# A nanobody against a rhodanese domain-containing protein

A tyrosine on a surface loop marked the site in this study, with a short helical stretch bearing leucine and methionine beside it. The target was a rhodanese domain-containing protein from *Imtechella halotolerans*, and the binder was a nanobody of 119 residues. All structures and binding effects described here were predicted, and none was observed in an experiment.

Target sequence: MKLRVLNFFSMKNNEWLLVIFLLITGVLYSQSNVKTISITEYKMSKGRKYPLIDLRTAQEYEEGHLKRSNNIDFTYSGFALMFVDFKKTTPMYLYCRTGNKSAKAAAILDSLGFKKIINLDGGVERWKEAGLPLVRD

Starting nanobody: QVQLVESGGGLVQPGGSLRLSCAASGSISSLKVVGWYRQAPGEQRESVASMNSADITEYADSVKGRFTISRDNAKNTVALQMNSLKPEDTAVYYCHAVRRIRGRFYHYWGQGTQVTVSS

In silico complex, binder last:
């Protein structure tokens, strides 16, 4: 790949377009397949179609979780192994207690080739603050 | 549905070895993941080792190179070979399994077996 050294004062309009294209390509290359939305925007009907992953500990999950979520503890040594048979093109929704673990988990899943990852920011704490329902099944 | 029973814990000197075994009441070949957790007094339960149905394994960094998970599908057992044991490996060790049924994950836990490493 020939990255041209651009002379700032002698560049023509087309050379500026090439520079802009390379910068945009670099930005797009650094873009992730992770979209972050507030957990309060999550529609529980999505759980009928798309995986919803609760990344908290088993104890936290047992005390209350979003309906139709699957518990996959982020600190589990087999965390990545739990995702091998998921379809990588299907949207996947992640949450944890506050959003920190789920952002990290989303980055890992992105690196594993998942194409549509939705991080639910604010986690179960924001869900509870909004008065939204939990289950214990 | 799946019952797990651990055995093989005990007292061992530092540098010693133990082999833990976990007997399952159902076929372990159909389980998504099998593994081991441990919990020391006053500590959070932590994952130690895991293995999926394709025999791909993962380990906690603190035990890599010293512990080996294995399974015997014919006997429905999961084992943890623990070598070069250290006092910090002292904990209750729990067998763990995950079954996936219609996209839903089900977690099963044994009652635990004590491992004590002291001089």
């Amino acid at each position: 790949m020939k990255l041209r050294v651009l002379n700032f004062f002698s560049m023509k309009n087309n050379e500026w377009l090439l520079v802009i294209f390379l910068l945009i390509t670099g930005v797009l290359y650094s873009q992730s397949n992770v979209k972050t939305i507030s957990i309060t925007e999550y529609k529980m009907s999505k759980g009928r179609k798309y995986p919803l992953i609760d990344l908290r500990t088993a104890q936290e999950y047992e005390e209350g979780h979003l309906k139709r979520s699957n518990n996959i503890d982020f600190t589990y040594s087999g965390f990545a192994l739990m995702f091998v048979d998921f379809k990588k093109t299907t949207p996947m929704y992640l949450y944890c207690r506050t959003g920190n673990k789920s952002a990290k988990a989303a980055a890992i899943l992105d690196s594993l080739g998942f194409k549509k990852i939705i991080n639910l920011d604010g986690g179960v704490e924001r869900w509870k603050e909004a008065g939204l329902p939990l289950v214990r099944d | 549905q799946v019952q797990l029973v651990e055995s093989g814990g005990g007292l061992v000197q530092p540098g010693g070895s133990l082999r833990l075994s976990c007997a399952a009441s159902g076929s372990i070949s159909s389980l998504k993941v099998v593994g081991w957790y441990r919990q020391a007094p006053g500590e959070q339960r932590e994952s130690v080792a895991s293995m999926n149905s394709a025999d791909i394994t993962e380990y906690a960094d603190s035990v890599k190179g010293r512990f080996t998970i294995s399974r015997d599908n014919a006997k429905n057992t999961v084992a943890l070979q623990m070598n070069s044991l250290k006092p910090e490996d002292t904990a209750v060790y729990y067998c763990h399994a995950v079954r996936r049924i219609r996209g839903r994950f089900y977690h099963y836990w044994g009652q635990g077996t004590q491992v004590t490493v002291s001089s």

Numbering runs sequentially along each chain and follows no antibody scheme. In the starting model, the target's Tyr76 lay against the binder's Val33, Tyr37, Ser47, Ser50 and His96. The target's Leu81 met CDR2, its Met82 met CDR1 and CDR3, and its strand from Asn70 to Ile72 also engaged CDR3. Each step swapped binder residues in the parent sequence, meaning the best design up to that point.

## Step 1: Arg104Leu

When Arg104Leu was introduced, the predicted verdict for binding was little change. The CDR3 arginine had formed a salt bridge with the target's Asp137, whereas leucine packed against the target's Arg68. Either the bridge was worth little or the new packing made up for it. The parent sequence was retained.

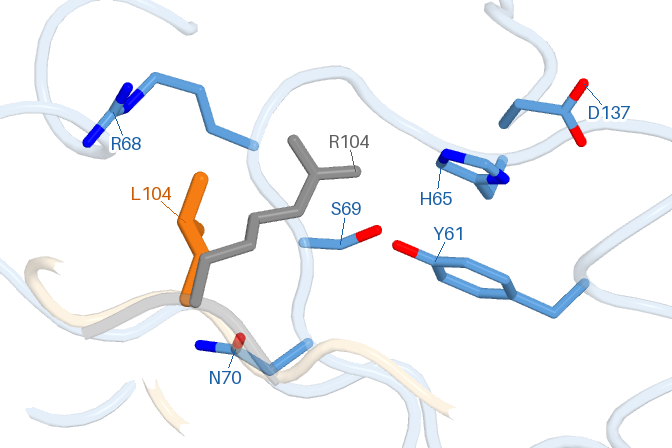
Arg104Leu with target residues including Arg68 and Asp137, showing the old side chain in gray, the new one in orange and the target's residues in blue. In every panel, a dashed line is a polar contact in that particular model; the text goes by what most predictions agree on, which may be fewer bonds.

## Step 2: His96Ile

Put simply, His96Ile made the modelled binder stick less tightly, and it was discarded. This CDR3 histidine had rested against the target's Tyr76. A flat ring may suit that aromatic neighbour better than a branched chain does, but the variant could not be placed reliably enough to tell.

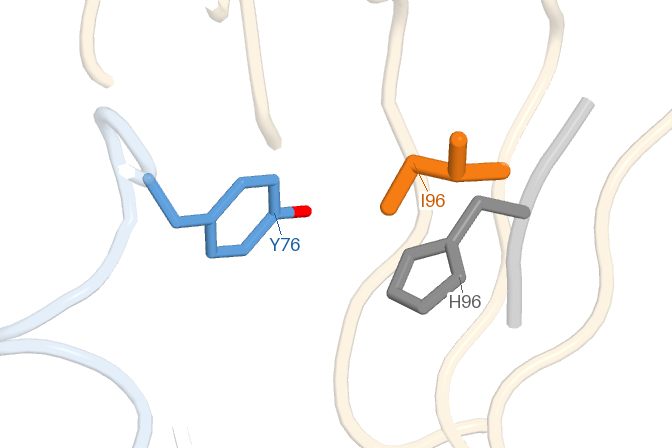
His96Ile beside the target's Tyr76.

## Step 3: Ile28Leu

The Ile28Leu variant offered no clear gain or loss in predicted binding. Neither isomer kept a lasting contact with the target from this CDR1 position, and isoleucine stayed.

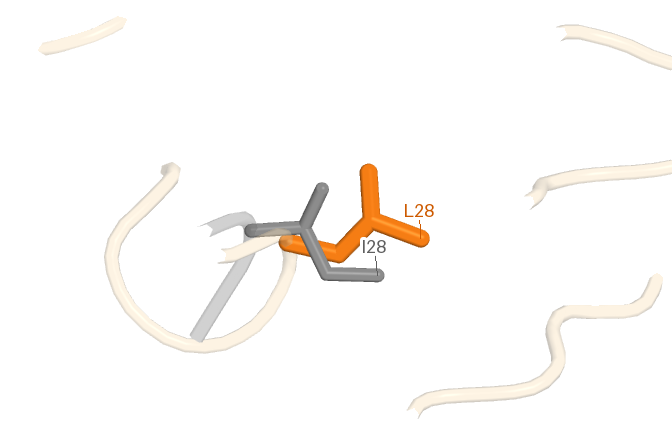
Ile28Leu, with no target residue near enough to be drawn.

## Step 4: Glu58Met + Phe105Tyr

Glu58Met + Phe105Tyr, applied together, yielded a looser predicted binder and were dropped. Glu58 in CDR2 had lain against the target's Ser77, Gly78 and Leu81. Phe105 in CDR3 had packed against the target's Asn70, Ile72, Met82 and Phe86, with a backbone hydrogen bond to Asn70. A tyrosine hydroxyl might fit poorly in such largely nonpolar surroundings. However, the variant's binding arrangement was uncertain, and this step could not separate the swaps.

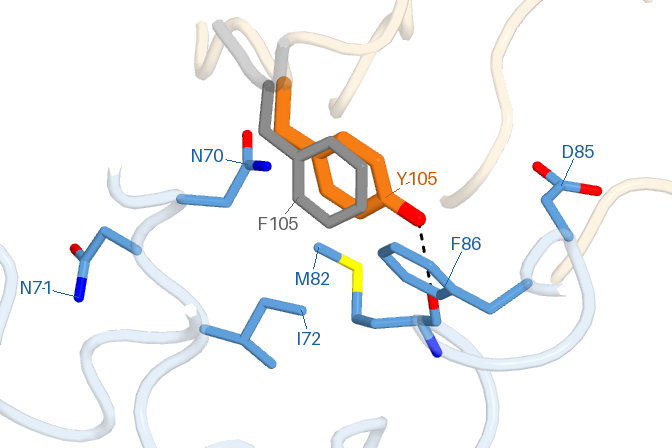
Phe105Tyr among target residues including Asn70, Ile72, Met82 and Phe86.

## Step 5: Asn52Asp + Arg100Ala

Predicted engagement by the Asn52Asp + Arg100Ala variant intensified greatly, and it became the parent sequence. In CDR2, aspartate packed against the target's Leu81 just as asparagine had. In CDR3, alanine gave up the arginine's salt bridge to the target's Asp85 and its packing on Phe86. These contacts did not explain the gain, and neither swap was tested alone.

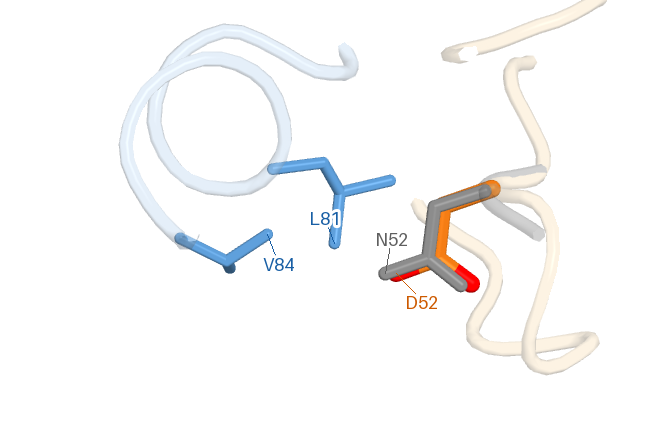
Asn52Asp near the target's Leu81 and Val84.

## Step 6: Lys32Trp

As a result of Lys32Trp, much predicted affinity was lost, so lysine stayed. From CDR1, it had packed on the target's Met82, hydrogen-bonded to that residue's backbone and formed a salt bridge with Asp85. The variant gave no dependable model of the complex. A bulky, neutral ring probably could not replace a slender chain with a charged tip.

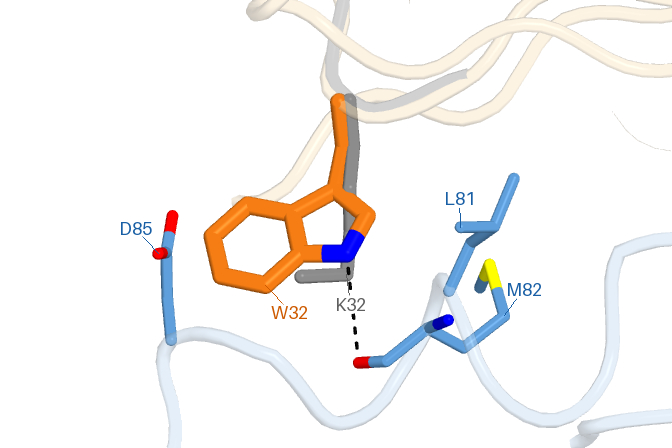
Lys32Trp with the target's Leu81, Met82 and Asp85.

## Step 7: Ala54Arg

With Ala54Arg introduced, the computed verdict for binding was improvement, and the swap was carried forward. Alanine at this CDR2 position had made no stable contact, while arginine reached the target's Val84. A long, flexible chain may have suited this edge of the site, although the contact alone did not establish the cause.

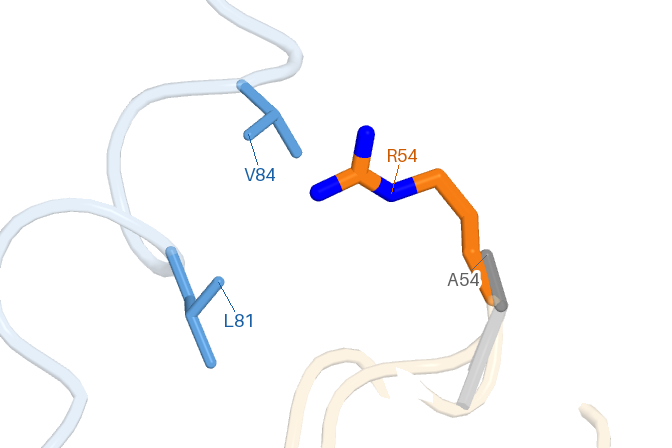
Ala54Arg near the target's Leu81 and Val84.

## Step 8: Arg54Trp

In plain terms, Arg54Trp made the binder hold far less tightly in the prediction. The packing against the target's Val84 disappeared, and tryptophan found no lasting contact in its place. Alanine had also lacked contacts, so the rigid bulk of the ring may have carried a cost of its own. Arginine was kept.

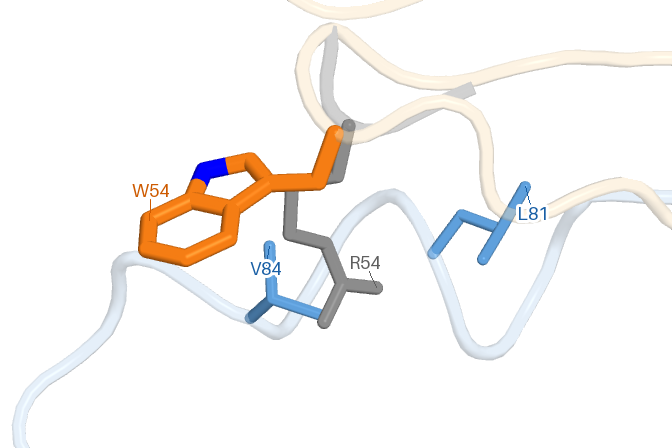
Arg54Trp near the target's Leu81 and Val84.

## Step 9: Gly103His

The Gly103His variant was one to drop, with much weaker predicted binding. The backbone hydrogen bond from this CDR3 position to the target's Asn70 survived, but the binder's neighbouring Arg104 lost its salt bridge to the target's Asp137. Step 1 had given up that bridge at little cost, so its loss was unlikely to be the whole reason. Glycine may have allowed a loop shape that histidine strained.

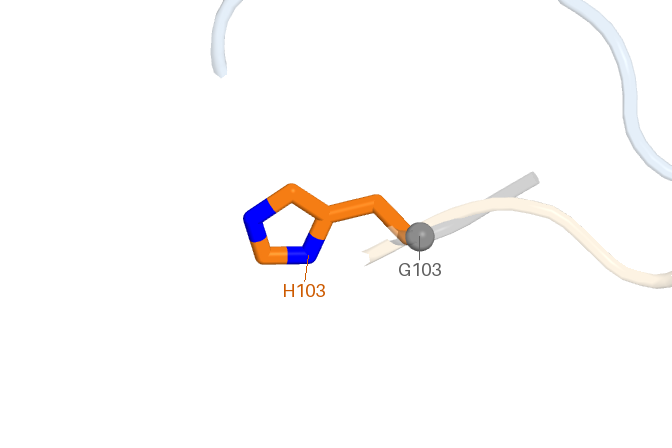
Gly103His, with no target residue within drawing range.

## Step 10: Val33Met

Val33Met yielded a tighter predicted binder and entered the parent sequence. Valine in CDR1 had packed against the target's Tyr76 and Met82. Methionine kept those contacts and extended to Leu81. Its longer, unbranched chain probably filled the hydrophobic space between the tyrosine and the helix more completely.

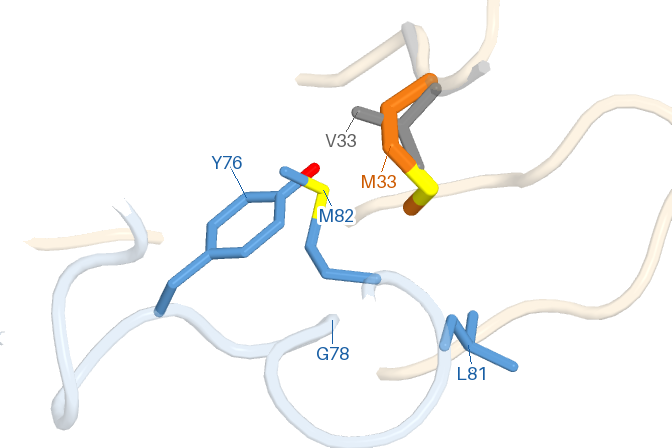
Val33Met with the target's Tyr76, Gly78, Leu81 and Met82.

## Step 11: Ser50Thr + Phe105Asn

For the Ser50Thr + Phe105Asn variant, modelled engagement waned sharply, and both swaps were rejected. Threonine in CDR2 preserved the serine's packing on the target's Tyr76 and its hydrogen bonds to Ser77 and the Gly78 backbone, while adding packing on those latter residues. Elsewhere, the binder's Arg54, whose hold on the target's Val84 had faded in the parent sequence, packed there again.

Asparagine at 105 kept the backbone bond to the target's Asn70, added another hydrogen bond to it and still touched Met82. It lost the ring's packing on Asn70, Ile72 and Phe86. That lost nonpolar cover was a plausible cause, though neither swap was isolated.

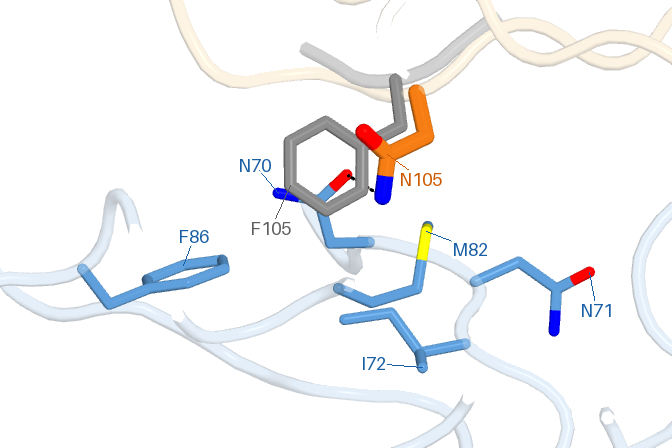
Phe105Asn among target residues including Asn70, Ile72, Met82 and Phe86.

## Step 12: Arg54Met

Through Arg54Met, predicted affinity was neither clearly gained nor lost, and arginine remained. In this parent sequence it only grazed the target's Leu81 and Val84. Methionine made no persistent contact, while the binder's Trp109 newly packed on the target's Ala58. Neither a positive charge nor firm contact with Val84 therefore seemed essential. What arginine and methionine shared, unlike alanine and tryptophan, was a long, flexible chain.

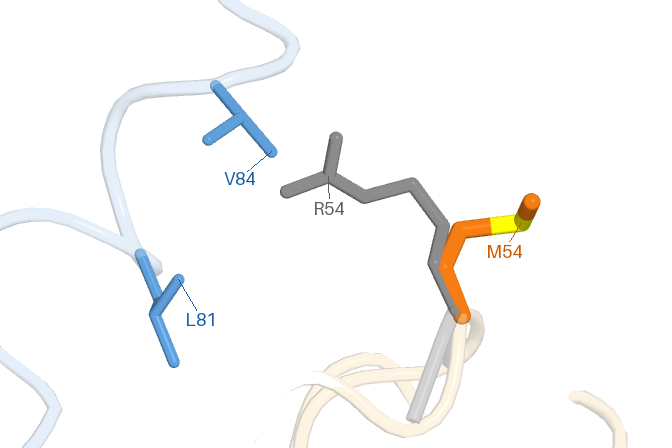
Arg54Met near the target's Leu81 and Val84.

## Step 13: Tyr59Glu

Once Tyr59Glu was introduced, the modelled verdict for binding was essentially no change. Both residues merely brushed the target's Ser77 from CDR2, which probably explained why such different chemistry mattered so little. Tyrosine was retained.

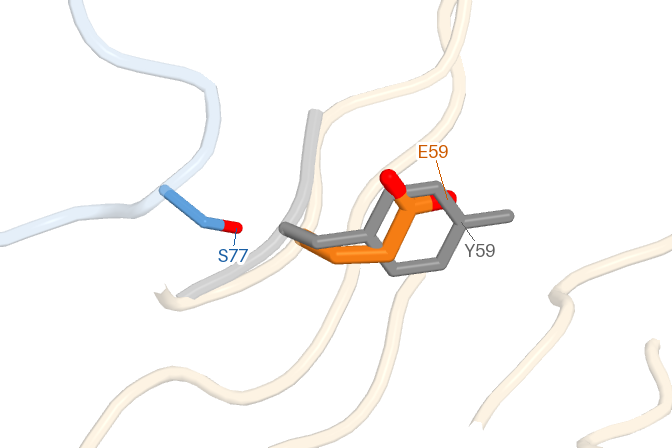
Tyr59Glu beside the target's Ser77.

## Step 14: His107Tyr

Simply stated, His107Tyr loosened the binder's predicted grip and was set aside. The CDR3 histidine had hydrogen-bonded to the backbone of the target's Asn71, whereas tyrosine only skimmed Asn71, Ile72, Asp73 and Met82. The binder's His96 gained a hydrogen bond to the target's Tyr76, which was not enough to compensate. The smaller ring probably placed its polar atom better for the strand.

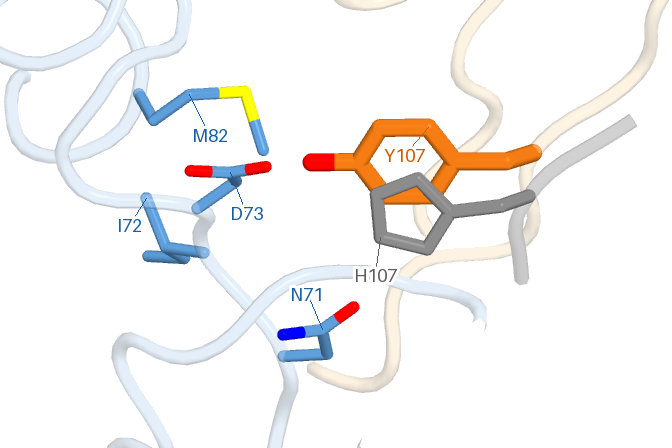
His107Tyr with the target's Asn71, Ile72, Asp73 and Met82.

## Step 15: Glu58Met

The Glu58Met variant came out about level in computed binding, so glutamate stayed. Methionine packed against the same target residues, Ser77, Gly78 and Leu81, suggesting that shape mattered more than charge here. This also pointed to Phe105Tyr as the likelier liability in step 4, although the parent sequence had changed since then.

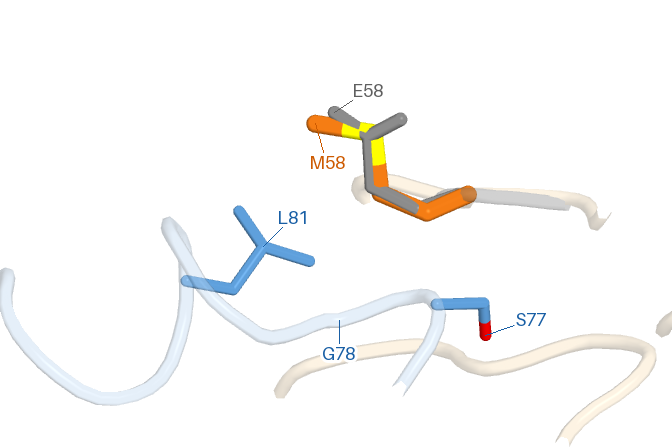
Glu58Met against the target's Ser77, Gly78 and Leu81.

## Step 16: Glu58Phe

Glu58Phe produced a looser binder in the model and was not adopted. Phenylalanine still packed on the target's Ser77 and Leu81 but lost Gly78. A rigid ring apparently followed this loop less closely than the flexible chains of glutamate and methionine.

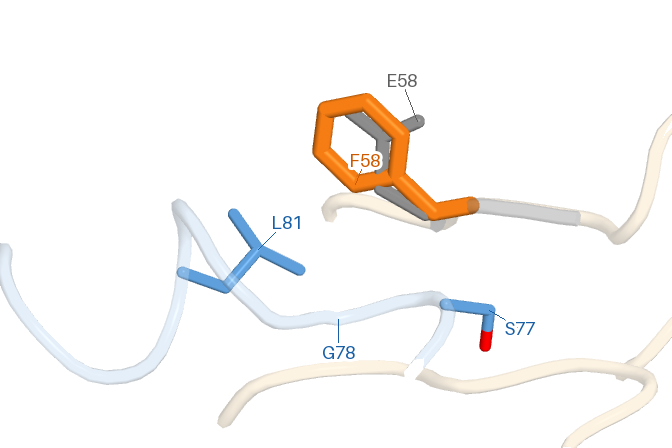
Glu58Phe with the target's Ser77, Gly78 and Leu81.

## The resulting design

The best design was the one reached in step 10, carrying Val33Met + Asn52Asp + Ala54Arg + Arg100Ala. Its predicted binding was far better than that of the starting nanobody, and its interface was modelled with confidence.

Final nanobody: QVQLVESGGGLVQPGGSLRLSCAASGSISSLKMVGWYRQAPGEQRESVASMDSRDITEYADSVKGRFTISRDNAKNTVALQMNSLKPEDTAVYYCHAVRAIRGRFYHYWGQGTQVTVSS

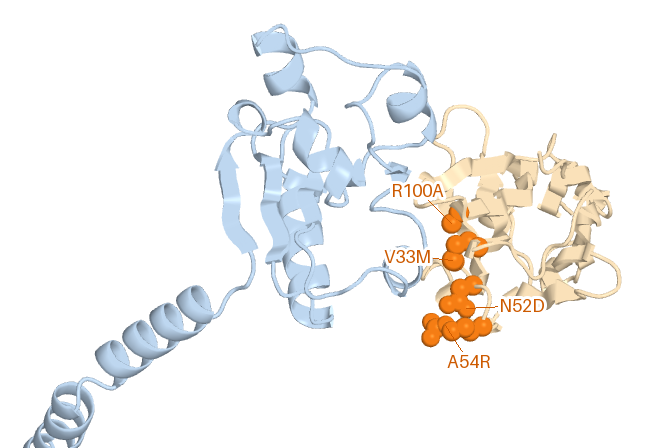
The whole final complex, with the target in pale blue, the binder in pale orange and the side chains that differ from the start as orange spheres.

## What this target wanted from a binder

The predictions favored close nonpolar packing over the target's Tyr76, Leu81 and Met82. The binder's Met33 spanned that patch, with His96 against the tyrosine and Phe105 covering the target's Ile72, Met82 and Phe86. The binder's Tyr37, Ser47, Ser50, Ile56 and Val98 also lined the site, but none was varied alone.

Around this core, the models favored the binder's Lys32 facing the target's Asp85, His107 bonded to the target's strand, and glycine at 103. Binder positions 54 and 58 did best with long, flexible chains, charged or neutral. Asp52 and Ala100 were favored as a pair, while positions 28, 59 and 104 tolerated the swaps tried.

The predictions argued against large aromatic rings at binder positions 32, 54, 58 and 107, against isoleucine at 96 and histidine at 103, and, less certainly, against more polar replacements for Phe105. Salt bridges were an unreliable guide by themselves, since the design gave one up in a step that greatly improved its predicted binding.